Minibinder design against a RelE/ParE family toxin

W7, a tryptophan on an exposed site of a Bacteroidota type II toxin-antitoxin RelE/ParE family toxin, lay in a strand beside two target helices bearing hydrophobic and acidic side chains. The binder, 82 residues long, met this surface with its second and third helices. All structures and effects described here were computed, with designs judged at their predicted interfaces, and none was measured.

Target sequence: MELKIFWSQLAEDQLIDIFQAGVKIAKKIVTDIVDKTIDIDKNPKIGQTEELLKDRKQEFRYLVSSNYKIIYYINLETQRIVIANVFDTRQNPEKLSETK

Starting binder, the first lead: MKEISAQVRKYLAALAEAMAKVKKNIDSDDLDDDIFEAMIVYRQLRNRLKEEGLEELAEEFSEEFQEFFIKFFRRRRRRRRR

In silico complex, binder last:
């Protein structure tokens, strides 16, 4: 059985918000973020462990694109790679706790 | 879909039209504006479904749209040299 990429509502909203924030650079930023996610199913453990969320059951990992952390985890019960957050690292790191 | 409002039906039609535009231009390198426009319409539909208490239906459309979205980017990647 294969893993499917799945985006949480938080991650969707962050992606759309990035696109709506700018004109020229926003398309490239969004495109680069999505491009990094579509191959995670081929190598699910490629991302680094997210230490700020290490107390969570999900075992969150991340990839970096531009100023954003793409926070994800592997859900074997639903056979999904869940893109849980697209976190702007220019924000207060404590806001990473909104990741579900 | 016999339990959905007229406004949800309007957003569904708009999304279907936006997705059709993406499919028509899927092999063009010209712009990705169509996919981003579809994302915006999709968000409107999702939010309206949740506002009307149709959470399960909103999740079903999220899964369907995400498969479409990922397929578009995977097809773009295959056409492009890396």
């Amino acid at each position: 059985m294969e893993l499917k990429i799945f985006w949480s509502q938080l991650a969707e909203d962050q992606l759309i918000d990035i696109f709506q924030a700018g004109v020229k650079i926003a398309k490239k930023i969004v495109t680069d973020i999505v491009d990094k996610t579509i191959d995670i199913d081929k190598n699910p453990k490629i991302g680094q462990t997210e230490e700020l969320l290490k107390d969570r059951k999900q075992e969150f990992r991340y990839l970096v694109s531009s100023n954003y952390k793409i926070i994800y985890y592997i859900n074997l019960e639903t056979q999904r790679i869940v893109i849980a957050n697209v976190f702007d690292t220019r924000q207060n790191p404590e806001k990473l706790s909104e990741t579900k | 879909m016999k339990e959905i409002s007229a406004q949800v039906r309007k957003y569904l039609a708009a999304l279907a039209e936006a997705m059709a535009k993406v499919k028509k231009n899927i092999d063009s390198d010209d712009l990705d504006d169509d996919i981003f426009e579809a994302m915006i319409v999709y968000r409107q539909l999702r939010n309206r479904l949740k506002e009307e208490g149709l959470e399960e239906l909103a999740e079903e459309f999220s899964e369907e749209f995400q498969e479409f979205f990922i397929k578009f980017f995977r097809r773009r990647r295959r056409r492009r040299r890396r």

Each candidate was made from the current lead and compared with it. Mutations always refer to the binder.

1. The first candidate combined I40W and Q66I. I40 had rested on target F19, while Q66 lay against target F6 and W7 and hydrogen-bonded to E12 and the W7 backbone. The calculation strongly disfavored the pair and gave no reliable binding mode. Isoleucine cannot make those hydrogen bonds and tryptophan may have been too bulky, but the effects were not separated.

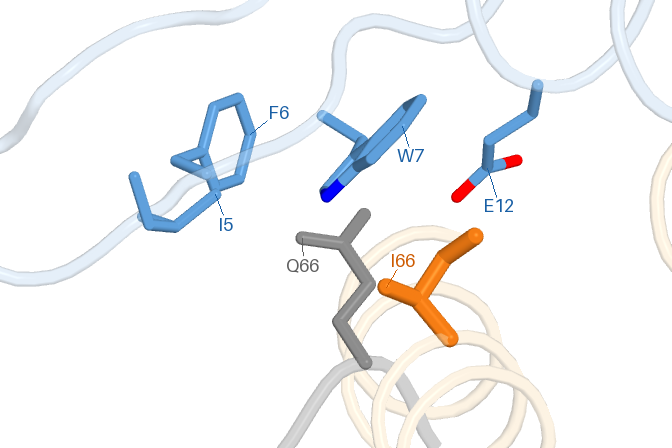
Q66I near target F6, W7 and E12, with the old side chain gray, the new one orange and target residues blue. Here and below, any dashes link polar atoms that lie close in one sampled model; the description keeps to bonds found in a majority of the models.

2. F36A and I70M replaced a ring touching target F19, K27 and V30 and an isoleucine touching target I5. This candidate came out far ahead in the prediction and became the lead. A36 kept only F19, while M70 reached target W7 and V34 as well as I5. Binder M39 also gained target F19, although binder F69 traded target L15 and V34 for W7. The flexible methionine may have filled its hydrophobic patch better, or alanine may have relieved crowding.

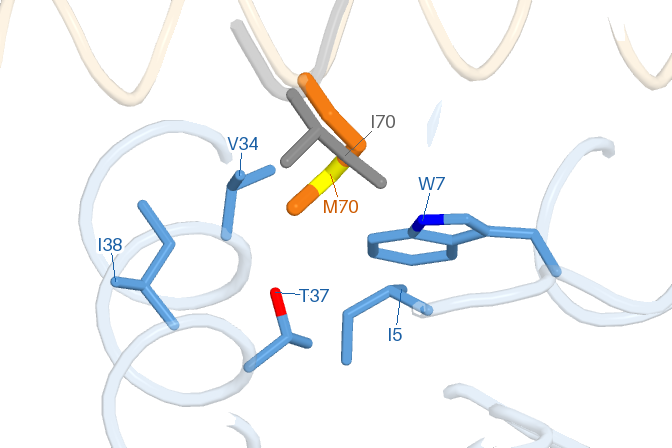
I70M beside target I5, W7 and V34.

3. Q66H altered the glutamine at the target's strand, and F69L shrank a ring lying against target W7. By the model, the result was much less likely to bind. H66 retained the glutamine's contacts, while L69 exchanged W7 for target V34. Losing aromatic packing may have mattered, as may a poorer histidine fit.

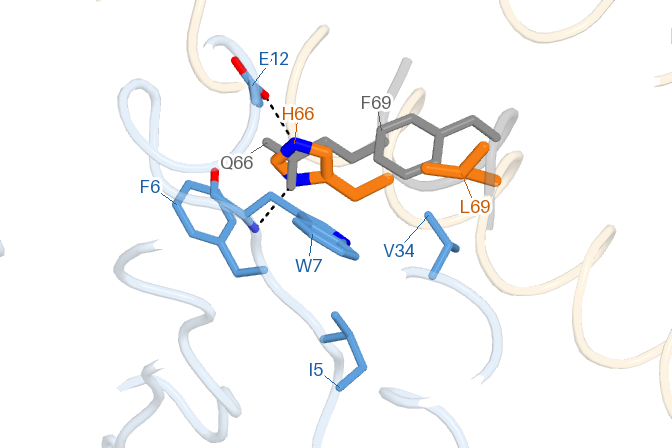
Q66H and F69L with target F6, W7, E12 and V34.

4. Next came I40F, at a residue now touching target Q20, and F73Y, at a ring against target T31 and V34. The calculation strongly favored them, and both were carried forward. F40 spanned target I16, F19 and Q20, Y73 added V30, and binder F69 regained target L15 and V34. Broader hydrophobic coverage plausibly outweighed the loss of salt bridges to target K27 and D13, though neither mutation could be credited alone.

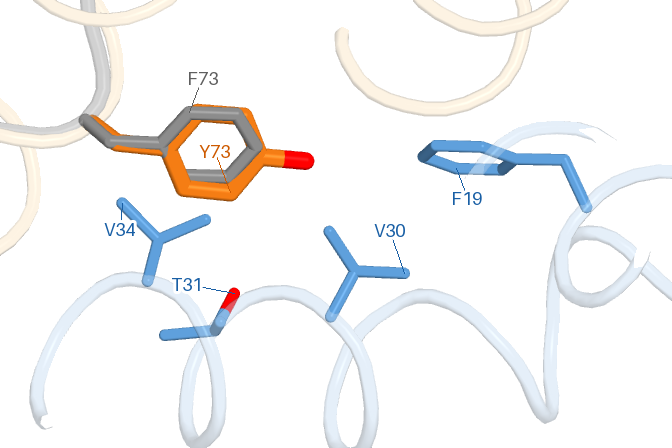
F73Y near target V30, T31 and V34.

5. S62K, at a serine that only grazed target E12, was paired with Q66H at the strand-binding glutamine. The combination was predicted to be very damaging. K62 met target F6 and hydrogen-bonded to the W7 backbone, while H66 lost its own bond to that backbone, suggesting competition. Binder I35, R43 and Y73 also lost contacts.

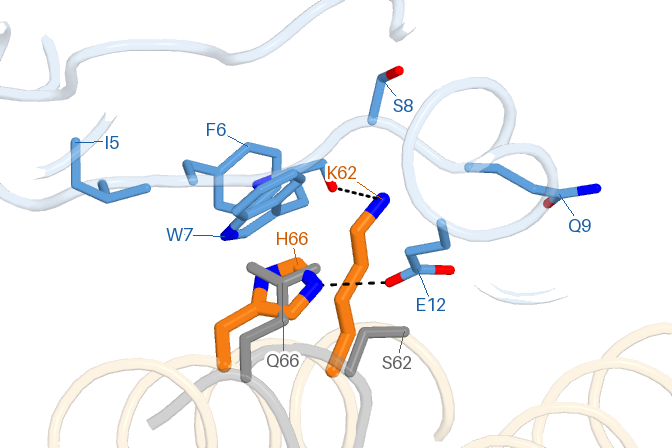
Q66H and S62K by target F6, W7 and E12.

6. D34M changed a residue with no lasting target contact, and S62K again replaced the serine near target E12. The candidate fell far behind in the prediction. M34 made no steady contact either. K62 again took up target F6 and the W7 backbone, and binder Q66 lost F6, so the lysine may have intruded on its neighbor.

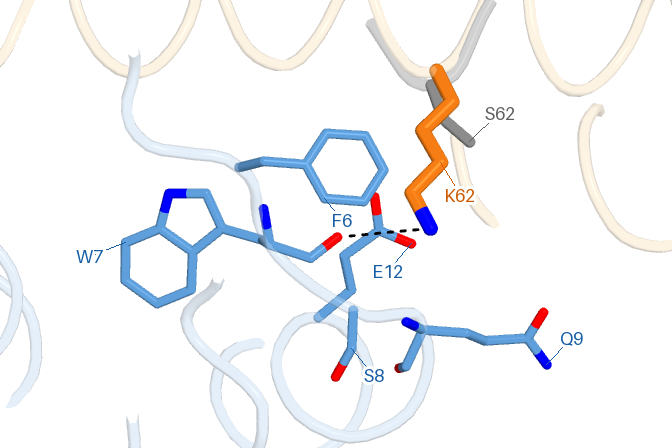
S62K alongside target F6, W7 and E12.

7. S62K, near target E12, was then combined with R75K, at an arginine without a stable target partner. The calculation disfavored this too, though less heavily. K75 found no partner, K62 touched target F6, E12 and the W7 backbone, and binder Q66 again lost F6. The recurring pattern pointed toward the lysine, although it was never tested alone.

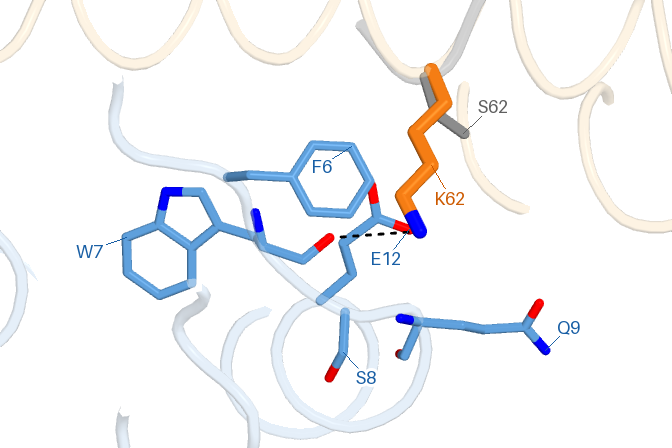
S62K with target F6, W7, Q9 and E12.

8. Q66R replaced the glutamine bonded to target W7 and E12, and R80K replaced a binder loop arginine that paired with target D35. The model found this candidate much less likely to bind and could not place it with confidence. Arginine was perhaps too long for the glutamine's niche, and lysine may have held the aspartate less well.

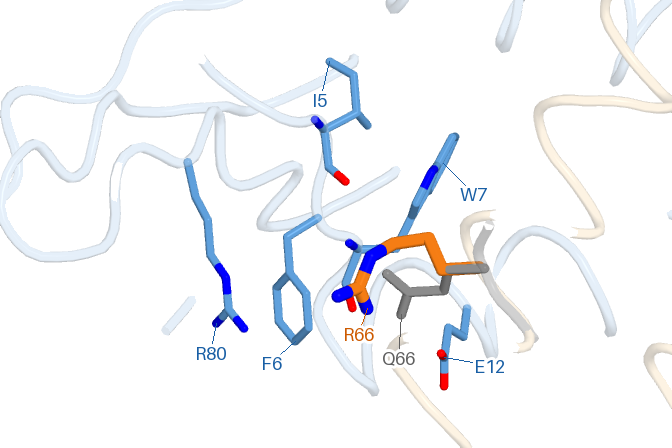
Q66R, laid onto the earlier design's pose, near target F6, W7 and E12.

9. D33T changed an aspartate that brushed target V23, and R46K an arginine that lay against target Q9 and formed salt bridges with E12 and D13. Together they were predicted to be highly damaging. T33 had no steady contact and K46 kept only E12. Binder R43 shifted from target D17 and Q20 to D13, and binder F40 lost target F19. Arginine's broad charged head probably spanned the neighboring acids better than lysine could.

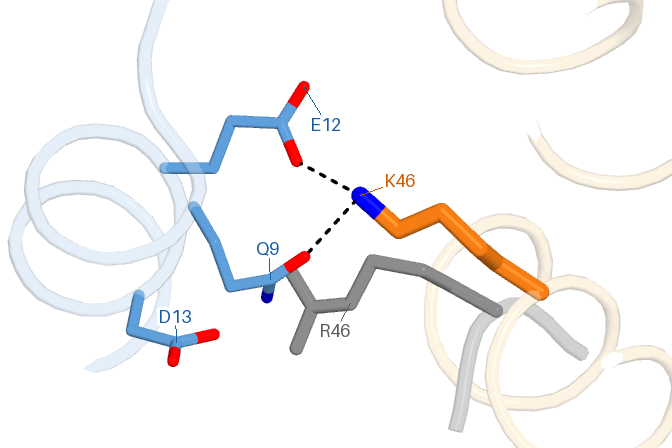
R46K facing target Q9, E12 and D13.

10. F40L removed the ring covering target I16, F19 and Q20, and Q66H again replaced the glutamine at target W7. This candidate came out behind in the prediction. H66 preserved the glutamine's contacts, but L40 only skimmed I16 and Q20, and binder I35 lost target F19. Salt bridges gained elsewhere apparently did not make up for the thinner packing.

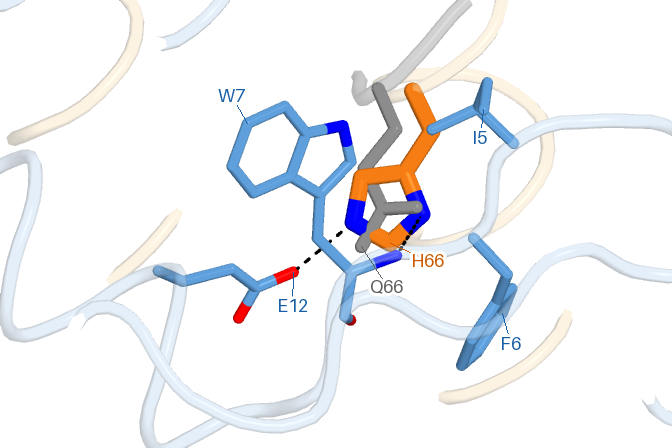
Q66H against target F6, W7 and E12.

11. K50F replaced a lysine hydrogen-bonded to target Q9, and Y73R the ring over target V30, T31 and V34. The calculation strongly disfavored them, leaving no dependable complex. Phenylalanine cannot supply that hydrogen bond, and a charged group probably suited the valines poorly.

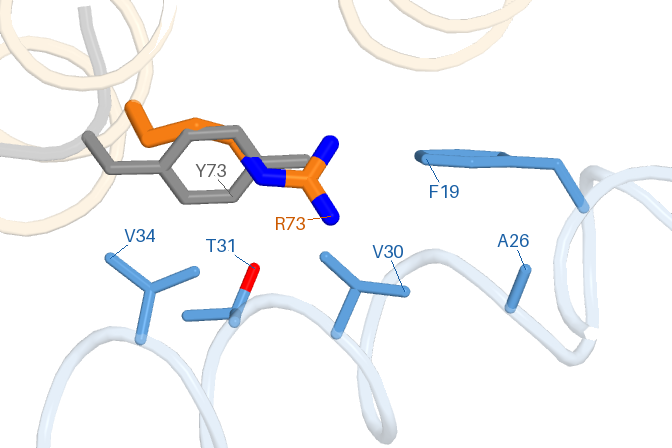
Y73R, laid onto the earlier design's pose, near target V30, T31 and V34.

12. M39A and M70R changed methionines that had contacted target L15, I16 and F19, and target I5, W7 and V34, respectively. Binding became far less likely, by the model, and the binder's placement was uncertain. Alanine could have left a cavity, while arginine would have put a charge among hydrophobic groups.

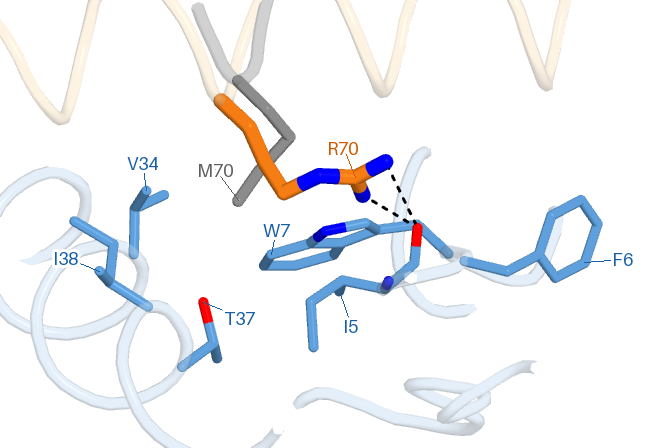
M70R among target I5, W7 and V34.

13. F61V altered a residue with no persistent target contact, and E67D shortened a glutamate that lay along target K4 and formed a salt bridge with it. These were predicted to be tolerated, with essentially no change, and the current lead stayed. V61 remained out of contact. D67 lost the packing but kept the salt bridge, suggesting that charge mattered more than length.

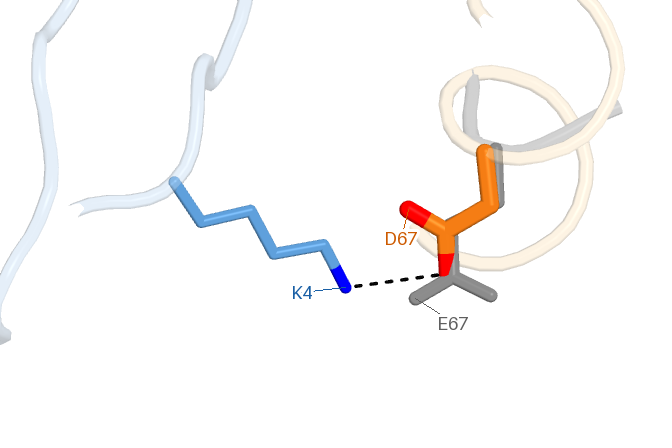
E67D next to target K4.

14. R43V and R46Y replaced arginines that had engaged target I16, D17 and Q20, and target Q9, E12 and D13, respectively. The candidate finished far behind in the prediction, without a trustworthy binding mode. Removing both positive charges probably left this acidic helix face poorly matched.

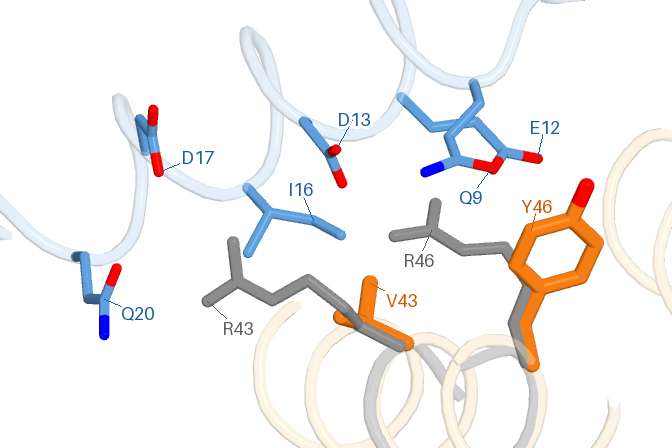
R43V and R46Y, laid onto the earlier design's pose, near target E12, D13 and D17.

15. M39A, at the methionine against target L15, I16 and F19, was joined by R76V, at an arginine that touched and hydrogen-bonded to target T31. The predicted damage was severe, and no convincing complex emerged. Both candidates containing M39A fared this way, consistent with a need for bulk there, although each had a second mutation.

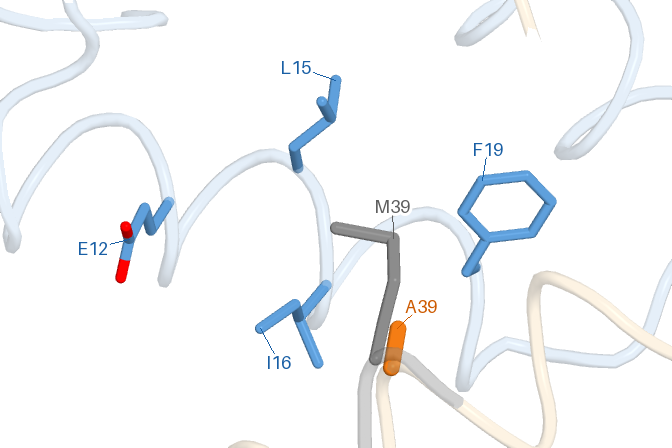
M39A opposite target L15, I16 and F19.

16. S62N changed the serine at the fringe of target E12, and Y73K the tyrosine against target V30, T31 and V34. The pair was heavily disfavored by the calculation, which left the orientation unresolved. Like arginine, lysine at 73 probably replaced useful ring packing with an ill-suited charge, though N62 may also have contributed.

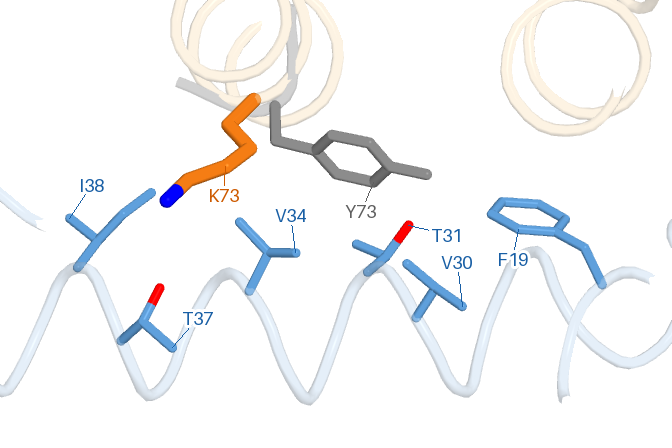
Y73K, laid onto the earlier design's pose, near target V30, T31 and V34.

The best design overall was candidate 4, carrying F36A, I40F, I70M and F73Y. It came out far ahead of the start, with a confidently predicted interface.

Final sequence: MKEISAQVRKYLAALAEAMAKVKKNIDSDDLDDDIAEAMFVYRQLRNRLKEEGLEELAEEFSEEFQEFFMKFYRRRRRRRRR

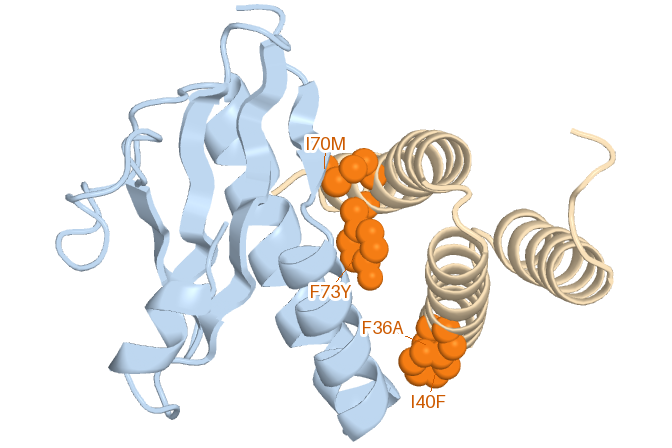
The final complex, with the target pale blue, the binder pale orange and side chains that differ from the start as orange spheres.

The predictions favored substantial hydrophobic side chains at the center of the interface: binder M39 and F40 over target I16 and F19, binder F69 and M70 around target W7 and V34, and binder Y73 over target V30, T31 and V34. Alanine sufficed at binder position 36. At the target's strand they favored binder Q66, hydrogen-bonded to the W7 backbone and E12, with a small serine nearby at 62.

Around this core, the preferred designs matched the target's charges. Binder R43 and R46 faced target E12, D13 and D17, binder R74, R77 and R80 faced target D41, D39 and D35, and either acid at binder 67 served target K4. Since mutations came in pairs, individual preferences remained inferences, but the predictions argued against charge at binder positions 70 and 73, smaller side chains at 39, 40 and 69, lysine at 62, and replacing Q66, R43 or R46.